# Designing a minibinder for phosphoribosyl-ATP pyrophosphatase

How does a binder grip a surface where acidic, basic and oily side chains lie close together? Covering a charge strips away its water, a cost that the new contacts must repay. A 94-residue minibinder faces this problem at a mostly helical site on phosphoribosyl-ATP pyrophosphatase from Candidatus Portiera aleyrodidarum.

Target sequence: MDKVLDKLFLILQNRKHSDHKKSYVSSLYKKGIKQILKKINEETNELIIAIKNFKENKYKDKFLRYEIIKETADLWFHTLICISFLDILHTEIVEELSKRLNISGFEEKNNRISF

Starting binder: MKSLEDELKFIKKEAKKIKKEDPKAAKELEKYVKKIEKLFKKIKDEDWEEVEKKVKKLAKEVEKNKELTKMQKIFLKAALRQLYKEHRMSDLQQ

The predicted pose of the binder on its target:
Amino acid sequence: MDKVLDKLFLILQNRKHSDHKKSYVSSLYKKGIKQILKKINEETNELIIAIKNFKENKYKDKFLRYEIIKETADLWFHTLICISFLDILHTEIVEELSKRLNISGFEEKNNRISF
Amino acid sequence: MKSLEDELKFIKKEAKKIKKEDPKAAKELEKYVKKIEKLFKKIKDEDWEEVEKKVKKLAKEVEKNKELTKMQKIFLKAALRQLYKEHRMSDLQQ
């Protein structure tokens, strides 16, 4: 998990310097924070719709289940773009989550998210 | 269903499955599959705003189609979103 997130975030950072006509991520950085926030809102709505569709199908349809996975990944992707735009590291988010696990009584050696 | 091709194949199977009991819906599903395939072939060089506009326009047409069930609309809109997602991600897949 850490390797995937680290690799993805490095790619997102590198797109700050790429041709905005050749990269979707670069095009979002060029348009700025308003467009990035708009995309986060849109992906949130798509995730909510995917979950409602799965619920209405009584949590059974595997196609609808997978739509939730895809829309969740899209939302995470755009939040990572947003923090990258703001020069916040993905590791700062992981560290915040690790602190919350220790509040529930987990030991310090679990500060990193592990599988 | 990890690729556009897989999602379109799924929708083609749905159309074949329902052809006897709902031939109008089957025809509409086949029509949209062909439109999505055409769009996928054309968009390789288009920028993301134009692709998004075309995807949203076709998704609105799907949503308004009274011959389709809610699930069939979901399948088609998911394929349209997958097309857009693959276009957005093409430079990340090096």
């Amino acid at each position: 998990m850490d390797k995937v997130l680290d690799k993805l975030f490095l790619i997102l950072q590198n797109r700050k310097h790429s041709d905005h006509k050749k990269s979707y991520v670069s095009s979002l950085y060029k348009k700025g924070i308003k467009q990035i926030l708009k995309k986060i809102n849109e992906e949130t709505n798509e995730l909510i719709i995917a979950i409602k569709n799965f619920k209405e199908n009584k949590y059974k349809d595997k196609f609808l289940r997978y739509e939730i996975i895809k829309e969740t990944a899209d939302l995470w992707f755009h939040t990572l773009i947003c923090i990258s735009f703001l020069d916040i590291l993905h590791t700062e988010i992981v560290e915040e989550l690790s602190k919350r696990l220790n509040i529930s009584g987990f030991e310090e050696k679990n500060n990193r998210i592990s599988f | 269903m990890k690729s556009l091709e897989d999602e379109l194949k799924f929708i083609k199977k749905e159309a074949k499955k329902i052809k006897k009991e709902d031939p109008k819906a089957a025809k509409e599903l086949e029509k949209y599959v062909k439109k999505i395939e055409k769009l996928f072939k054309k968009i390789k060089d288009e920028d993301w705003e134009e692709v998004e506009k075309k995807v949203k326009k076709l998704a609105k047409e799907v949503e308004k189609n009274k011959e389709l069930t809610k699930m069939q609309k979901i399948f088609l809109k998911a394929a349209l979103r997958q097309l857009y997602k693959e276009h957005r991600m093409s430079d990340l897949q090096q």

All structures and effects on binding here are computed estimates, not measurements. Each step makes its replacements in the binder, working from the best design so far.

## 1. p.Trp48Pro and p.Asp91Ile

Would you keep these replacements or drop them?

Drop them; predicted binding suffers badly. In the starting binder, Trp48 on helix 3 rests against target residues Lys21 to Tyr24, while Asp91 on helix 4 bonds to target Arg15 and Ser23. Proline offers less surface and isoleucine has no charge, but the variant cannot be placed reliably on the target, so the cause is uncertain.

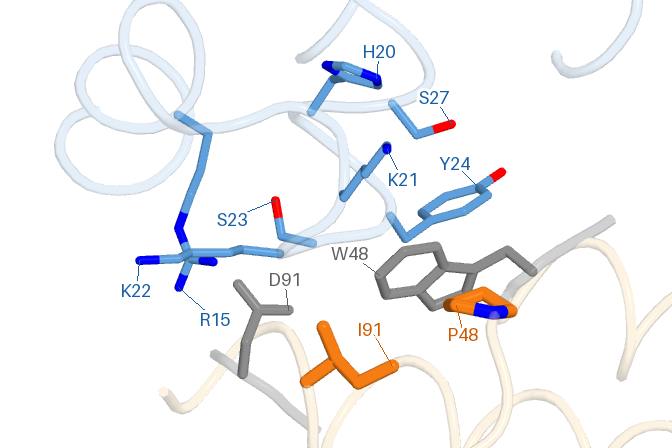
Replacements p.Trp48Pro and p.Asp91Ile near target Arg15, Ser23 and Tyr24, with old side chains gray, new ones orange and target residues blue. Throughout, dashed lines are the polar contacts of just the one model drawn; the description keeps to bonds found in a majority of the models.

## 2. p.Trp48Gln and p.Arg81Asn

Is this variant predicted to bind more tightly than the best design so far?

No, far less tightly. It gives up both the large ring at binder position 48 and the helix 4 arginine that forms salt bridges with target Glu46 and Glu71. No trustworthy bound structure emerges, and either loss could be responsible.

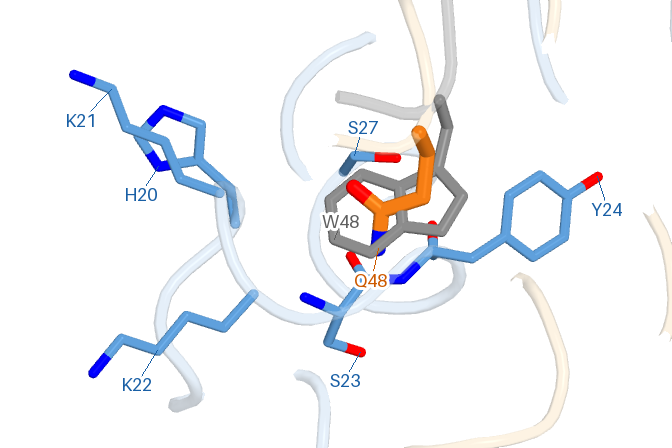
Replacement p.Trp48Gln beside target Lys21, Lys22, Ser23 and Tyr24.

## 3. p.Ile74Glu

After this replacement, should the binder bind more or less avidly?

Much less avidly, the prediction suggests. Binder Ile74, on helix 4, lies against target Asn53. Glutamate may bring a charge to a spot better suited to hydrocarbon, though the modelled complex is too uncertain to show this.

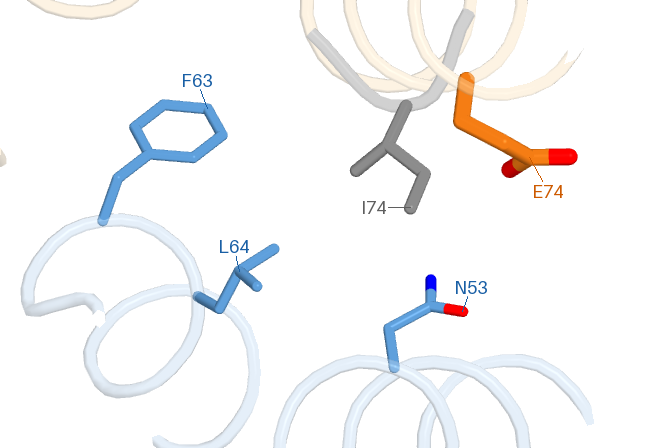
Replacement p.Ile74Glu near target Asn53, Phe63 and Leu64.

## 4. p.Lys2Arg and p.Asp91Ala

Would this pair hurt the binder's grip?

No, predicted binding holds about steady, and the pair is not kept. Arg2, in the binder's opening loop, adds contact with target Phe63 and a salt bridge to Glu67. Binder Ala91 loses the links to target Arg15 and Ser23, apart from a backbone hydrogen bond to Arg15. Gain and loss may cancel, or both may be small.

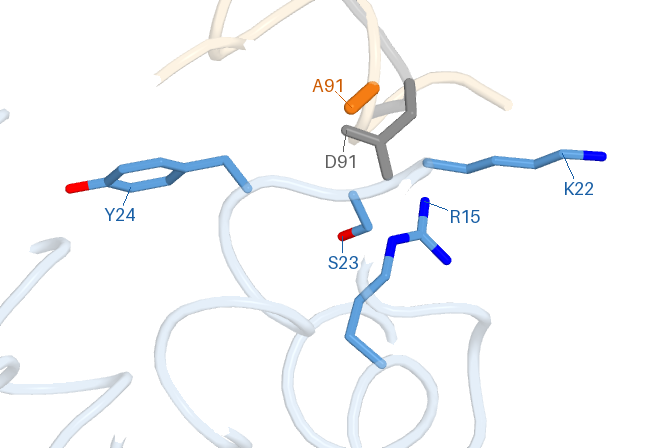
Replacement p.Asp91Ala near target Arg15 and Ser23.

## 5. p.Arg81Met

Before this variant goes on the order sheet, is it expected to hurt binding?

Yes, predicted binding suffers. Methionine is long but neutral, and finds no lasting target contact where binder Arg81 pairs with target Glu46 and Glu71. Length alone is apparently not enough.

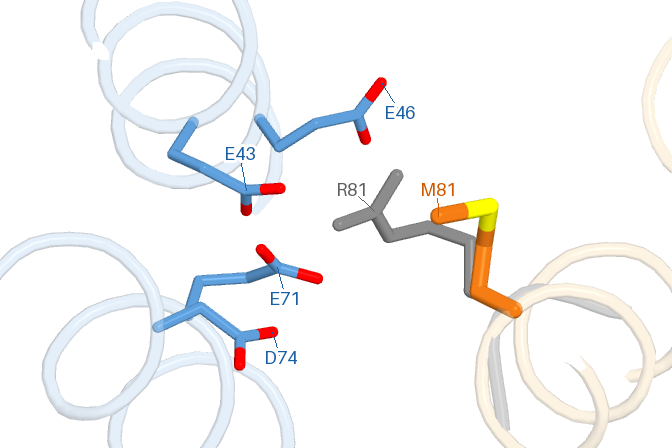
Replacement p.Arg81Met near target Glu43, Glu46, Glu71 and Asp74.

## 6. p.Asp91Glu

Does this replacement help, hurt or make no difference?

It makes little predicted difference, so binder Asp91 stays. Glutamate preserves the salt bridge to target Arg15 and the hydrogen bond to Ser23, suggesting room for a longer acid but no reward for it.

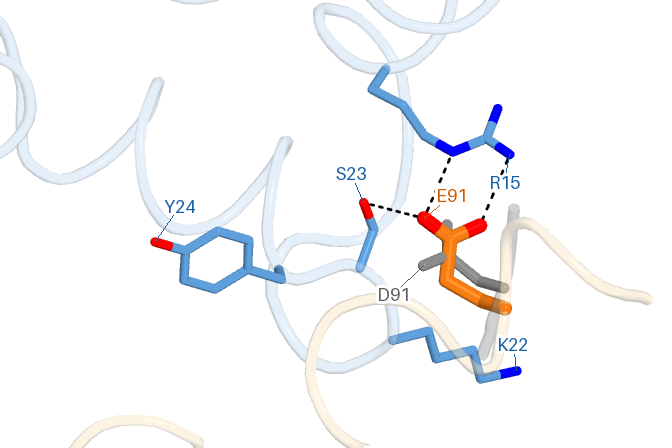
Replacement p.Asp91Glu beside target Arg15 and Ser23.

## 7. p.Phe75Tyr and p.Arg88Ile

Is this helix 4 pair one to keep or to drop?

Keep it; predicted binding improves, making this the best design so far. Binder Tyr75 still meets target Phe63. Binder Ile88 retains contact with target Tyr24 but gives up salt bridges to Glu43 and Asp74, while binder Trp48 shifts from target Ser23 to Ser27, Lys31 and Lys39. The lost bridges seem dispensable, although neither replacement can be credited alone.

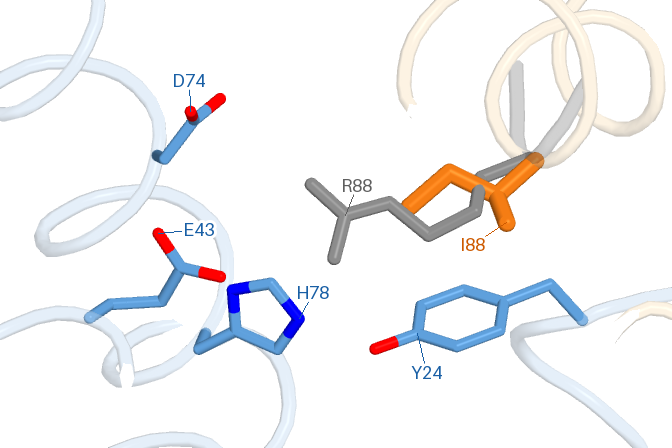
Replacement p.Arg88Ile near target Tyr24, Glu43, Asp74 and His78.

## 8. p.Trp48Pro

Does this replacement alone tighten predicted binding?

No, the modelled grip loosens. Binder Trp48 now touches target Tyr24, Leu28, Lys31 and Lys39 and hydrogen-bonds to Ser27. Proline reaches only Tyr24, so lost contact surface is the likely cause.

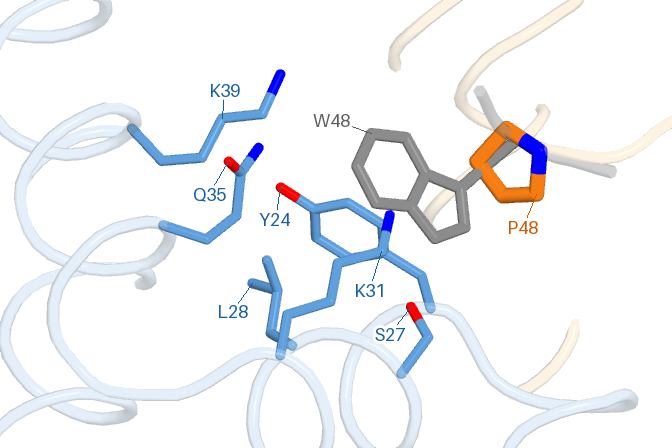
Replacement p.Trp48Pro near target Tyr24, Ser27, Leu28, Lys31 and Lys39.

## 9. p.Asp47Pro and p.Trp48Pro

With both prolines, does the binder hold on more or less avidly?

Less avidly, by prediction. Binder position 47, in a loop, makes no consistent target contact before or after. Pro48 again reaches only target Tyr24, and binder Tyr84 loses its hydrogen bond to target Lys39. The extra proline apparently offers no rescue.

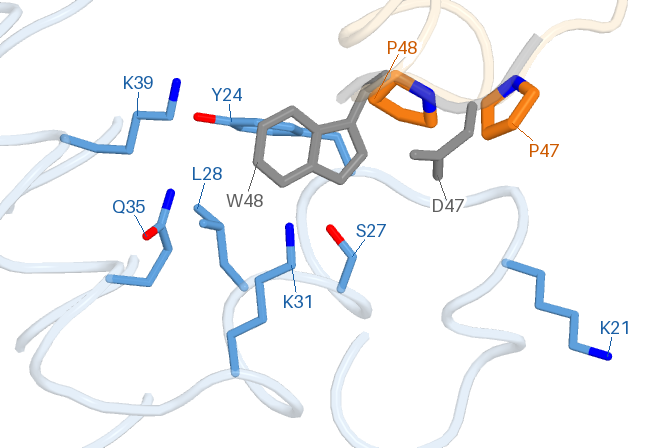
Replacements p.Asp47Pro and p.Trp48Pro with target Lys21, Tyr24 and Lys39.

## 10. p.Lys85Asp

Would this replacement hurt the binder's hold on the target?

Yes, it greatly weakens predicted binding. Binder Lys85, on helix 4, forms salt bridges with target Glu71 and Asp74. Aspartate forfeits them and sits near Asp74, which probably repels it. Binder Arg81 also loses its bridge to target Glu46.

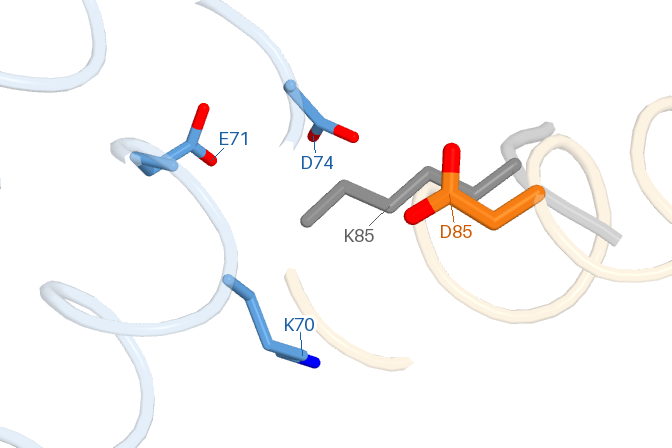
Replacement p.Lys85Asp near target Lys70, Glu71 and Asp74.

## 11. p.Lys85Arg

Before ordering this variant, should you expect binding to suffer?

No, predicted binding actually improves, and Arg85 joins the best design so far. Arginine keeps the bridges to target Glu71 and Asp74 and also leans against target Lys70, despite their shared charge. Binder Glu7 gains contact with target Phe63. Arginine's longer reach and broader charged group may fit here better.

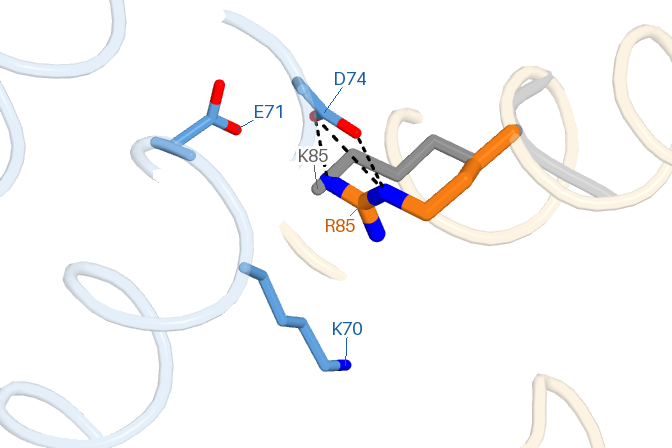
Replacement p.Lys85Arg near target Lys70, Glu71 and Asp74.

## 12. p.Ala78Asp and p.Leu92Ile

How would you rate this helix 4 pair: helpful, harmful or neutral?

Harmful to predicted binding. Binder Asp78 gains a salt bridge to target Lys70 but presses against the like-charged Glu67. Binder Ile92 keeps leucine's contacts with target Ile11 and Phe77 while losing Arg15. Repulsion, altered shape or both could be responsible.

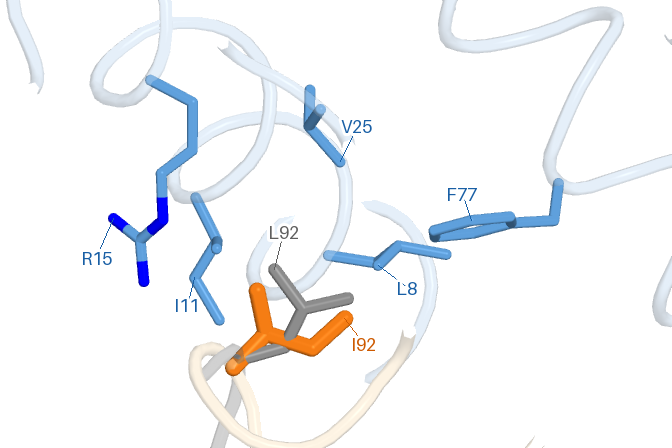
Replacement p.Leu92Ile near target Ile11, Arg15 and Phe77.

## 13. p.Ala78His and p.Gln82Glu

Would you carry this variant forward or drop it?

Drop it; predicted binding falls sharply. Binder His78 touches target Glu67 as well as Phe63, and binder Glu82 turns a hydrogen bond with target Lys70 into a salt bridge. These local contacts do not explain the fall. The helices may sit differently, since binder Phe10 leaves target Phe63 and binder Trp48 loses contacts with target Ser27 and Lys31.

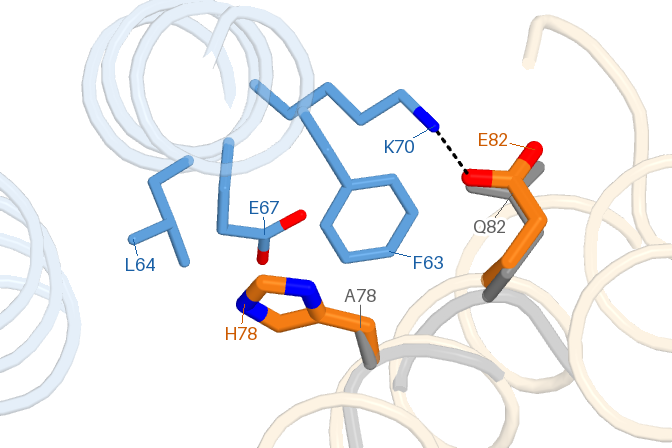
Replacements p.Ala78His and p.Gln82Glu near target Phe63, Glu67 and Lys70.

## 14. p.Arg81Ala

Should this variant bind more tightly than the best design so far?

No, it is predicted to bind less tightly. Binder Arg81 now bridges to target Glu43, Glu71 and Asp74, and alanine reaches none of them. Like methionine earlier, it points to a need for positive charge here.

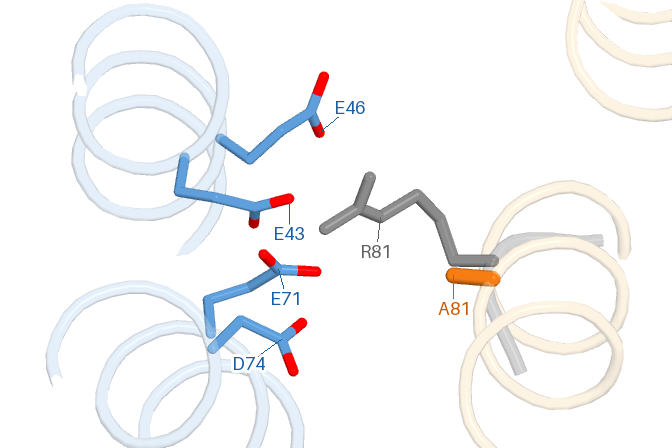
Replacement p.Arg81Ala near target Glu43, Glu46, Glu71 and Asp74.

## 15. p.Trp48Pro and p.Tyr84Trp

After these replacements, is binding more or less avid?

Apparently neither; predicted binding looks unchanged, and the pair is not kept. Binder Pro48 again touches only target Tyr24. On binder helix 4, Trp84 trades a hydrogen bond to target Lys39 for contact with Glu43 and His78. This may offset the cost of proline seen in step 8, though Trp84 is not tested alone.

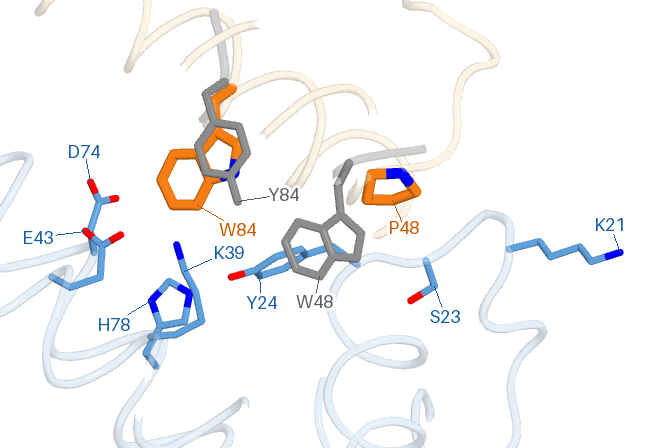
Replacements p.Trp48Pro and p.Tyr84Trp near target Tyr24, Lys39, Glu43 and His78.

## 16. p.Met1Val and p.Met89Ile

Would replacing these methionines hurt the grip?

Yes, predicted binding weakens greatly. Binder Val1 firms up a glancing contact with target Tyr66, but Ile89 on helix 4 no longer reaches target Phe77. Binder Trp48 also loses target Lys31 and Lys39. Methionine's flexible reach may matter at position 89, but the two effects cannot be separated.

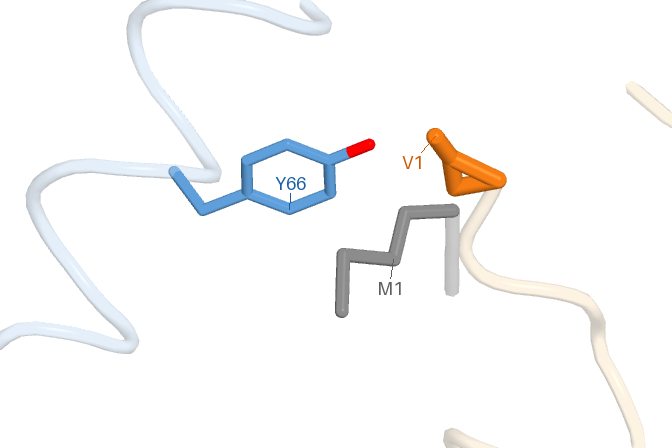
Replacement p.Met1Val beside target Tyr66.

## What this target wants

The best design overall comes from step 11 and carries p.Phe75Tyr, p.Lys85Arg and p.Arg88Ile. It is predicted to bind far better than the starting binder, with a confidently modelled interface.

Final binder: MKSLEDELKFIKKEAKKIKKEDPKAAKELEKYVKKIEKLFKKIKDEDWEEVEKKVKKLAKEVEKNKELTKMQKIYLKAALRQLYREHIMSDLQQ

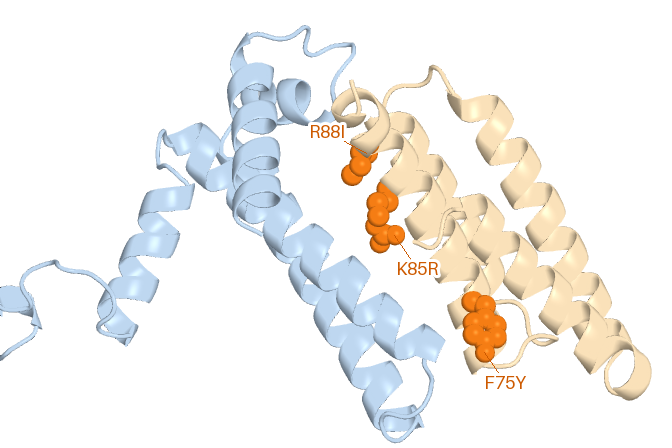
The final complex, with the target pale blue, the binder pale orange and the changed side chains as orange spheres.

The predictions favor long, positive side chains at binder positions 81 and 85, facing the target's acidic cluster around Glu71 and Asp74. Arginine does best among the residues tried at both. Not every possible salt bridge is needed: the favored design has isoleucine at 88, against target Tyr24, and position 91 appears tolerant.

Around that charged center, they favor aromatic and nonpolar contacts: binder Trp48 across target Tyr24, Leu28 and Lys31; binder Ile74 against target Asn53; binder Tyr75 and Ala78 at target Phe63; and binder Met89 and Leu92 at target Phe77.

They argue against acids at binder positions 74 and 85, a neutral residue at 81, and removing Trp48 without compensation. Less certainly, because the replacements come in pairs, they also disfavor enlarging Ala78 and putting isoleucine at 89 or 92.